# A minibinder against a helical surface of an HD domain-containing protein

A leucine on one helix of the target, an HD domain-containing protein from Actinomycetota, touched all three helices of the starting 63-residue minibinder. All structures and outcomes here were computed, not measured, with each effect judged by comparing predicted interfaces.

Target sequence: MNLRPVHRAERFVRSVFSVAPALEKVEWASSFLTEPEQRLFLRMPSVDQSHSIAVARAVAAHLDQVGLEVSDPDARWLIAAALLHDVGKSVSGLGTYGRVVATVSEALGGSEMGAHWAERSGMTRKVGLYMQYPQLGADLLALAESDERVVAWALEHHLPQEQWTLDKNCALLLQQADDGRLAKT

Starting binder sequence: NPLSKEQRYNIASNYIVAQFGGHPDLVAELKDISFEMVNTDDKALFIDLAYEMMDVLEEFAKQ

Predicted starting complex, target first:
């Protein structure tokens, strides 16, 4: 079994052009992401891409709650955080193969946690990956050299508010967007 | 991480063998991808190679 760059390119193109509205939305989302971040985003299932774009658009529409506008350089991390917060789901959601890829990637990237997990096998690994998808997403974003606040939100977005290290107003905006609790304007 | 590139590659290789040791062609391909990953400083390429590994595993599962 041997996958070649041609198959990789074809899969990338198909993920971008799966639905016409998705192309426009994906182009909008990509404008806020670095090249490594775009690769992470585009590998997400289209359902997760669509959700993350909806969250990011809600954040963009309510940036005034944190004193920002979409054109502000300081707003880009908030939009990127919304777009990327579930990237770890893609890896953990692939069961055994997602666990394998995450474990190998962490070992090769030099994370001590990944090296520890790479020395284990079997069903314990599957449970570990399922329980740790926010950490897996944060690790992928750190490897992509994302803004530290984008990394922090991927790690913290399921934690209680008292455990957030981010600015509480920014994290609340992100959470409310993810929960569908922001009013459409 | 204080581990050398060789140490990181060996850990990943041992894990791959532990998971797929009965399938030498698959192990060889996953090791080749892992070698490219540990030796690149290009973060976009690193991530793309990780997903290539996922594509390889998905093709293996179809057989």
């Amino acid at each position: 079994m041997n996958l070649r760059p041609v198959h990789r390119a074809e899969r990338f193109v198909r993920s971008v052009f799966s639905v016409a509205p998705a192309l426009e939305k994906v182009e909008w989302a990509s404008s806020f992401l670095t090249e490594p971040e775009q690769r992470l985003f585009l590998r997400m299932p289209s359902v997760d891409q669509s959700h993350s774009i909806a969250v990011a658009r809600a954040v963009a529409a309510h940036l005034d709650q944190v004193g920002l506008e979409v054109s502000d350089p300081d707003a880009r991390w908030l939009i990127a955080a919304a777009l990327l917060h579930d990237v770890g789901k893609s890896v953990s959601g692939l069961g055994t193969y997602g666990r394998v890829v995450a474990t190998v990637s962490e070992a090769l990237g030099g994370s001590e946690m990944g090296a520890h997990w790479a020395e284990r096998s079997g069903m314990t690994r599957k449970v570990g990956l399922y329980m740790q998808y926010p950490q897996l997403g944060a690790d992928l974003l750190a490897l992509a050299e994302s803004d530290e606040r984008v990394v922090a939100w991927a790690l913290e977005h399921h934690l209680p508010q008292e455990q957030w290290t981010l600015d509480k107003n920014c994290a609340l905006l992100l959470q409310q967007a993810d929960d569908g609790r922001l009013a459409k304007t | 991480n204080p581990l050398s590139k060789e140490q990181r590659y060996n850990i990943a290789s041992n894990y791959i063998v532990a998971q797929f040791g009965g399938h030498p062609d698959l192990v060889a391909e996953l090791k080749d991808i892992s070698f490219e990953m540990v030796n690149t400083d290009d973060k976009a390429l690193f991530i793309d190679l990780a997903y290539e590994m996922m594509d390889v595993l998905e093709e293996f599962a179809k057989q």

That leucine, target L108, lay among binder R8 and A12 of helix 1, S34, M37 and V38 of helix 2, and F46 of helix 3. Each variant was made from, and compared with, the best design so far, called the reference.

## The surface from target Y97 to L108

The first variant combined M37L and L49F. Binder M37 had rested against target S105 and L108, while L49 only grazed target R8. The pair was predicted to be deleterious. The binder could no longer be placed with confidence, so the contacts offered no explanation.

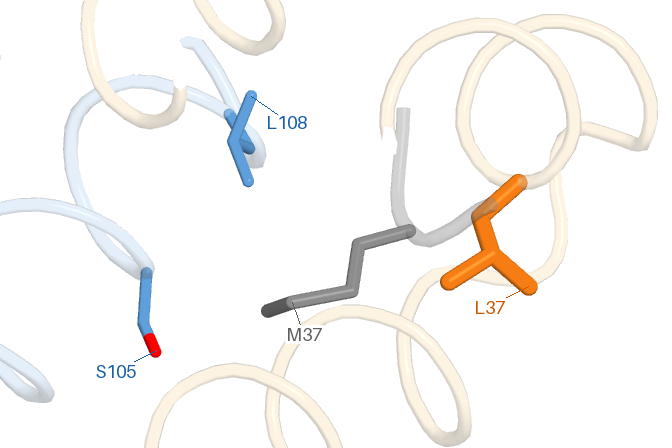
M37L laid onto the earlier pose near target S105 and L108, with the old side chain gray, the new one orange and target residues blue. In every panel, a dashed line is a polar contact in that particular model; the description keeps to bonds found in a majority of the models.

Y9W, A12V and L57K came next. Binder Y9 had brushed target L108, A12 had packed against it, and L57 had met target Y97. Together these replacements were expected to hurt, and no reliable arrangement emerged. Crowding near the leucine or a charge beside the aromatic ring may have contributed.

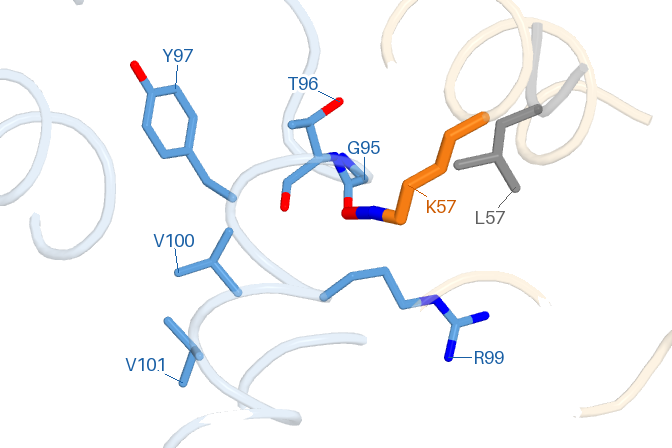
L57K with its target neighbors, including Y97, V100 and V101.

A50M and M54Q altered successive turns of helix 3, where A50 had scarcely reached target V101 and S105, and M54 had lain against L94 and V101. This variant was predicted to be strongly beneficial and became the reference. M50 contacted target V101, W117, T124 and V127, and Q54 met M123. Binder Y51 left target L40 and R43 to hydrogen-bond with the M123 backbone. The long methionine plausibly filled a hydrophobic space beyond alanine's reach, while glutamine may have suited a more exposed edge, although their contributions were not separated.

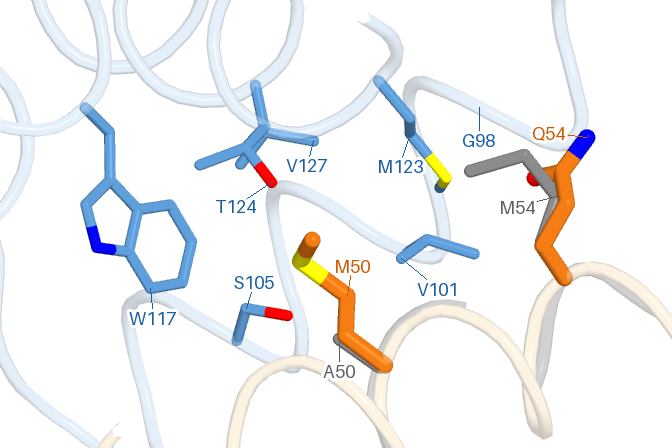
A50M and M54Q near target V101, W117, M123 and V127, with the old binder laid onto the new pose.

Binder I16, which touched target V104, and M37, beside S105 and L108, were then changed by I16L and M37F. The combination was expected to hurt badly and gave no dependable pose. Both replacements remained hydrophobic, suggesting that shape mattered at one or both sites.

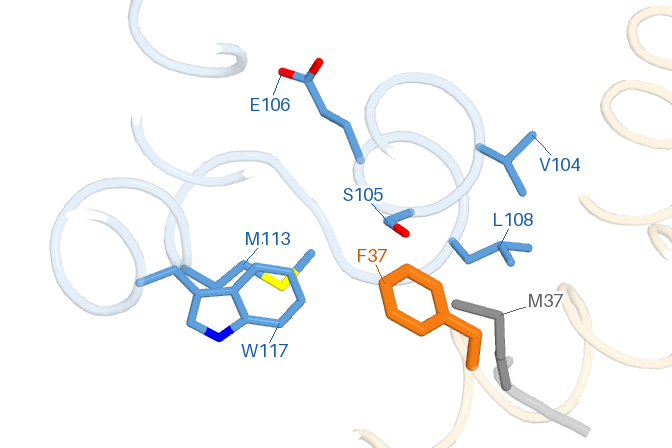
M37F laid onto the earlier pose near target S105, L108 and W117.

## Helix 3 and its neighbors

M50A, Y51F and Q54M restored two starting residues and removed a hydroxyl group. M50 had sat among target V101, W117, T124 and V127, with Y51 and Q54 on M123. The predicted effect was strongly deleterious. A50 made only glancing contact, F51 moved to target L40, R43, S90 and V91, and M54 to V91, L94, G98 and V101; binder E58 also met L94. These alternative contacts apparently could not make up for leaving W117 and M123.

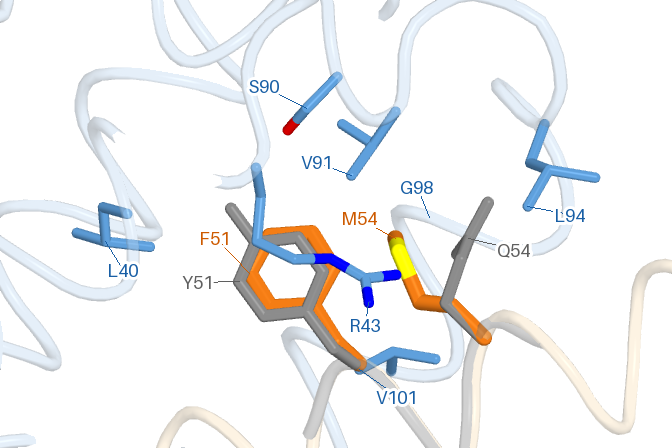
Y51F and Q54M near target L40, R43, V91 and L94, with the old binder laid onto the new pose.

A12D and I47K introduced charges where binder A12 had touched target L108 and I47 had touched W117. This was expected to hurt severely, and the binder's placement became uncertain. The cost of stripping water from a charged group against a nonpolar partner could have applied at either position.

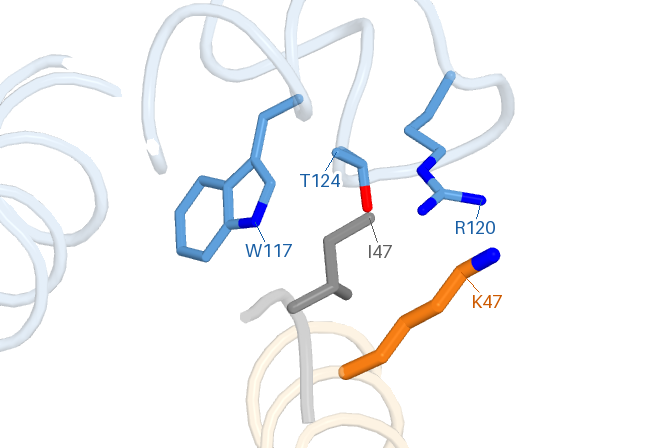
I47K beside target W117, R120 and T124.

The single replacement F46M exchanged a ring that had spanned target S105, L108, G109, M113 and W117. It was predicted to be deleterious. M46 instead contacted target L143, as did binder I47. A broad, rigid ring probably bridged L108 and W117 better than a flexible chain could.

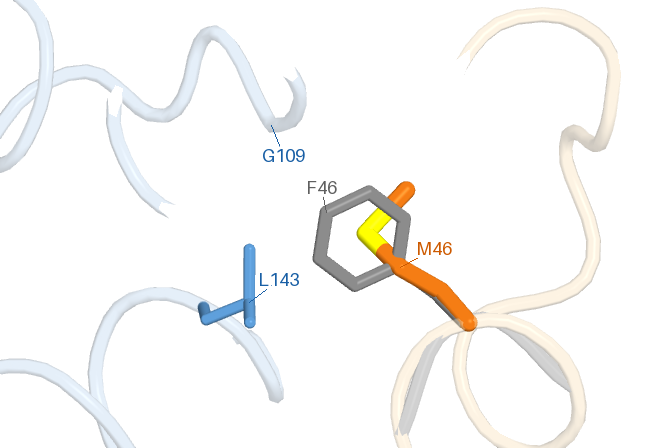
F46M near target G109 and L143, with the old binder laid onto the new pose.

S34D was paired with M53E. Binder S34 had adjoined target L108, and M53 had covered V101 and V104. A strongly deleterious effect was predicted, with no trustworthy model of the complex. Both carboxylates would have faced aliphatic side chains unable to offset their charge, a likely but unseparated pair of penalties.

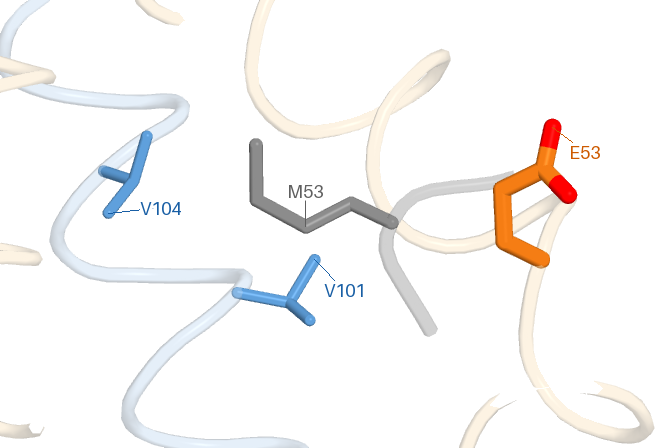
M53E laid onto the earlier pose beside target V101 and V104.

## Around L108 and along the rim

S34Y put an aromatic ring in place of the small serine beside target L108. The replacement was expected to hurt. Y34 only skimmed target V104 and L108, and binder M53 lost V101, while I47 gained target P36 and A144 and F60 gained Y97. The ring may have been too large for the serine's niche.

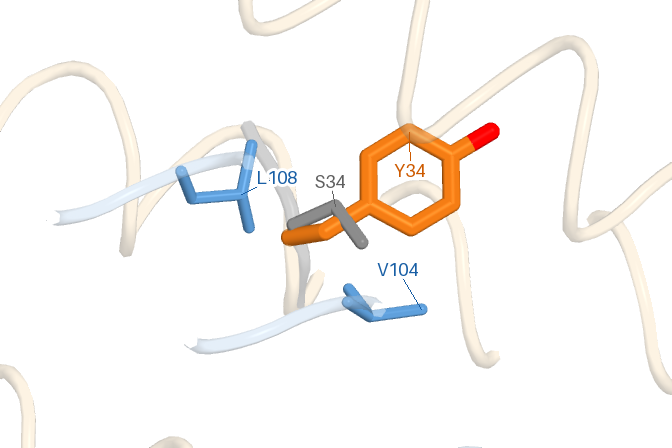
S34Y near target V104 and L108, with the old binder laid onto the new pose.

A18E changed a helix 1 residue that had no consistent target partner. It was predicted to be beneficial and was carried into the reference. E18 likewise made no stable contact, but the pose shifted and binder F20 reached target F12. That aromatic pairing may have supplied the gain, though the contacts did not show how glutamate brought it about.

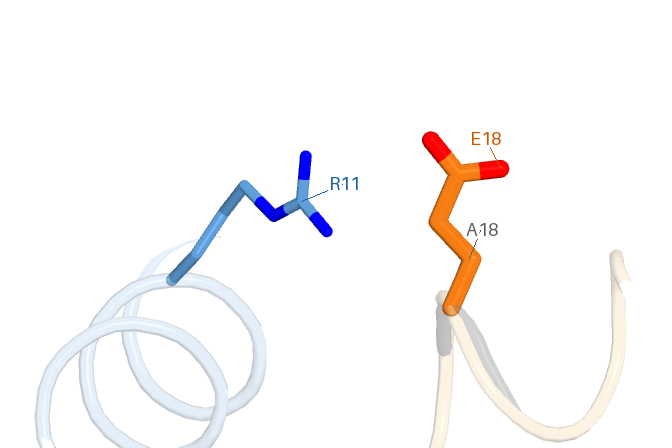
A18E near target R11, with the old binder laid onto the new pose.

Another variant joined I16M, K43F and Q54M. Binder I16 had contacted target V104, K43 had no regular partner, and Q54 had leaned on M123. The three were expected to hurt greatly. In a shifted pose, M16 kept V104, F43 found target L143, M54 lay on V91, L94 and V101, and F20 lost F12. Methionine at 54 had again accompanied contact with L94, hinting that it favored a competing arrangement, but it was never tested alone.

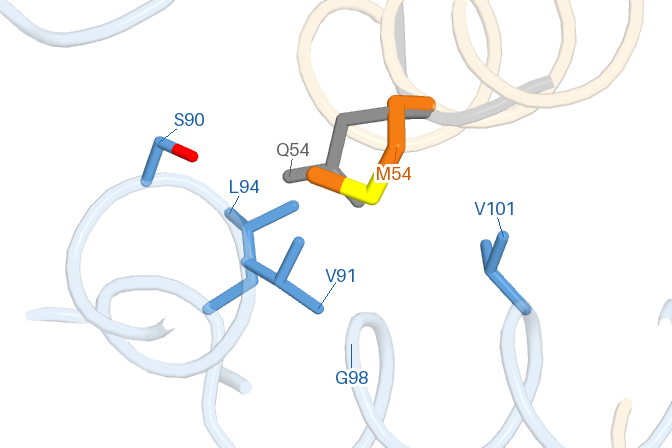
Q54M near target V91, L94 and V101, with the old binder laid onto the new pose.

S34A removed the hydroxyl from the serine against target L108. The change was predicted to be neutral, and the reference kept serine. A34 preserved the contact, which suggested that the hydroxyl was dispensable.

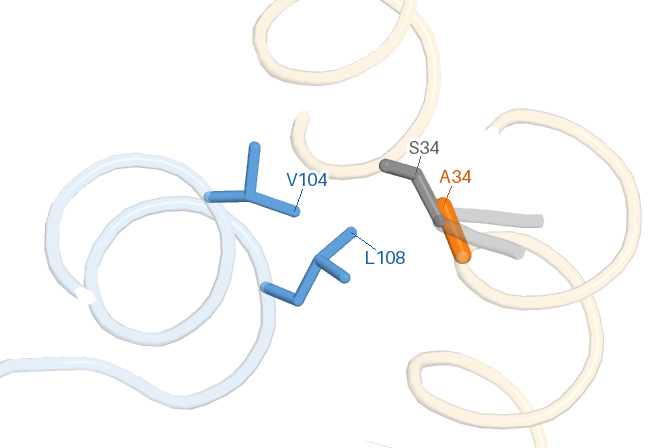
S34A beside target V104 and L108.

In helix 2, N39T replaced a residue without lasting target contact. The prediction was deleterious. T39 also lacked a partner, but the pose moved: binder F20 lost target F12, and F46 and M50 lost W117. Binder R8 gained target G110, and K43 gained P36 and E145. An indirect effect of the β-branched threonine on helix geometry was possible, but nothing local explained the movement.

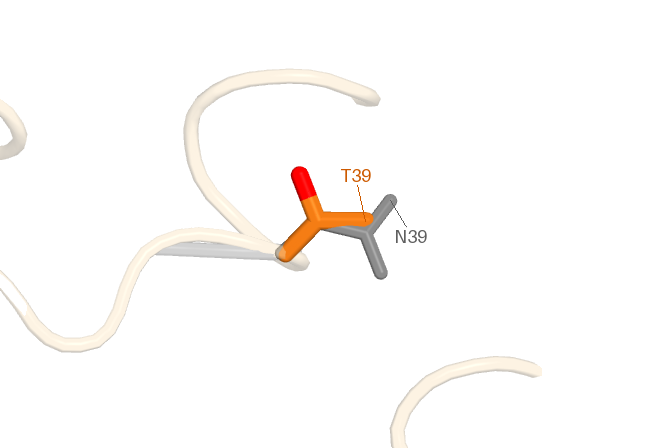
N39T with the old binder laid onto the new pose and no target residue near enough to draw.

E18I substituted a hydrophobic side chain for the glutamate, which still had no fixed partner. It was expected to hurt. I18 grazed target S121 in a displaced pose that again lost the F12 and W117 contacts. Binder R8 met target G110, I11 met E119, and E36 formed a salt bridge with target R8. Position 18 thus seemed to influence how the whole binder settled.

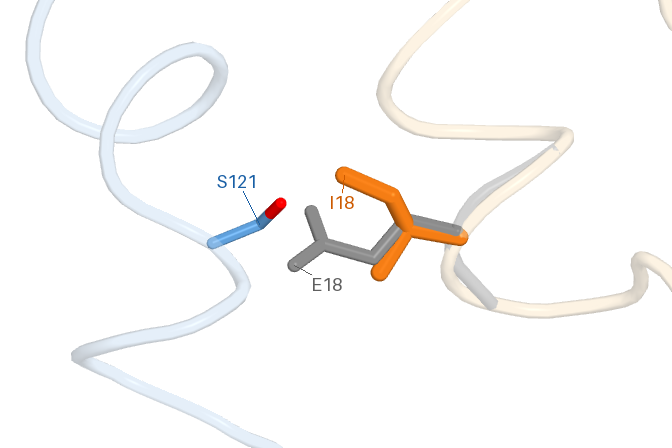
E18I near target S121, with the old binder laid onto the new pose.

S34Q lengthened the polar side chain next to target L108 and was predicted to be strongly deleterious. Q34 contacted both V104 and L108, but the binder shifted, giving up the F12 and W117 contacts as Y15 gained target A118 and K43 gained P36 and E145. Position 34 appeared to favor small residues, although size alone could not explain why glutamine carried a heavier penalty than tyrosine had against the earlier reference.

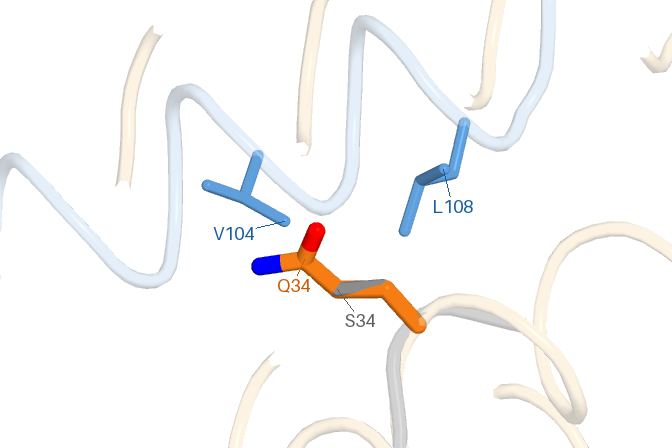
S34Q near target V104 and L108, with the old binder laid onto the new pose.

## Across the three binder helices

Y15S, V38M and F46A changed one residue in each helix. Y15 had covered target V100, T103 and V104, V38 had touched L108, and F46 had spanned S105, L108, G109 and W117. The set was expected to hurt substantially and left the binder without a convincing placement. Removing two rings probably cost much of the nonpolar packing, although V38M could also have contributed.

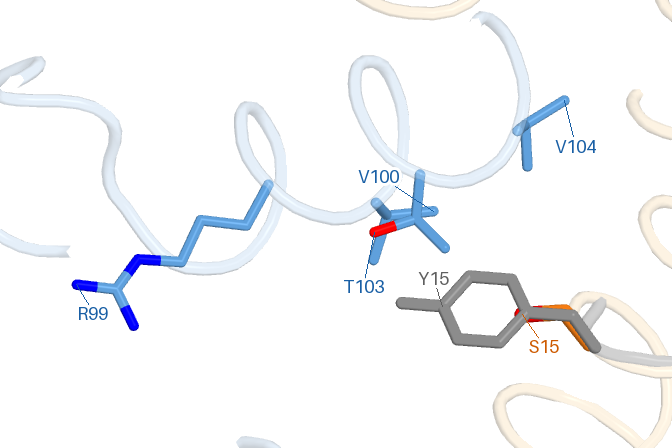
Y15S laid onto the earlier pose near target V100, T103 and V104.

Q7E, I33L and K43A also involved each helix, at positions with no persistent target contact. This variant was expected to help and became the reference. None of the new residues had a steady partner, but binder E18 now reached target R8, while M37 lost S105 and M50 lost V101. Removing K43, which had met target P36 and E145 in several poorer poses, may have discouraged those arrangements, but no single replacement could be credited.

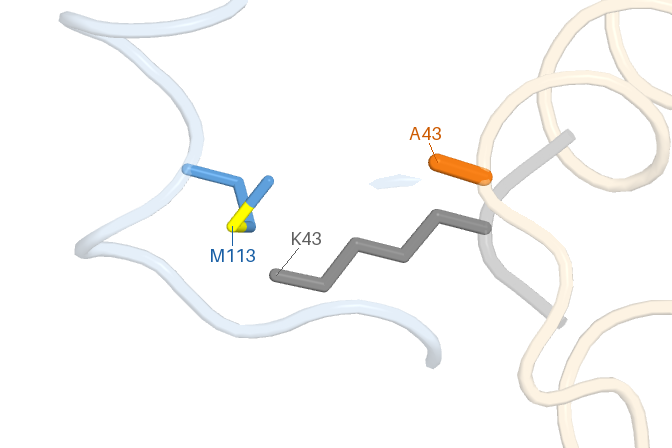
K43A near target M113.

## The interface as a whole

That variant was the best overall, carrying Q7E, A18E, I33L, K43A, A50M and M54Q. Its interface was modelled with confidence and predicted to be far better than the starting one.

Final binder sequence: NPLSKEERYNIASNYIVEQFGGHPDLVAELKDLSFEMVNTDDAALFIDLMYEMQDVLEEFAKQ

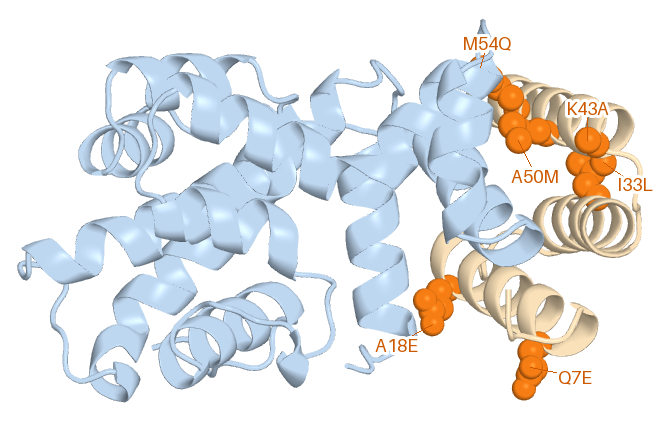
The final complex, with the target pale blue, the binder pale orange and side chains that differ from the start as orange spheres.

The predictions favored a largely nonpolar face along the target helix from Y97 to L108. Binder A12, M37, V38, an aromatic F46 and a small residue at 34, serine or alanine, enclosed L108, whose backbone accepted a hydrogen bond from binder R8. Binder Y15, I16, F20, M53 and L57 covered target Y97, V100, V101 and V104, although their individual requirements were not isolated.

On helix 3, the favored combination was a long hydrophobic M50 with a polar Q54, accompanied by packing against target W117, M123 and V127 and a hydrogen bond from Y51 to the M123 backbone. At the rim, glutamate was preferred at binder position 18, finally forming a salt bridge with target R8 while F20 met target F12.

The predictions disfavored variants that put charges against the nonpolar surface, enlarged position 34 or removed interface rings. They also disfavored changes, even at noncontacting positions such as 39, that drew the binder away from target W117 and F12.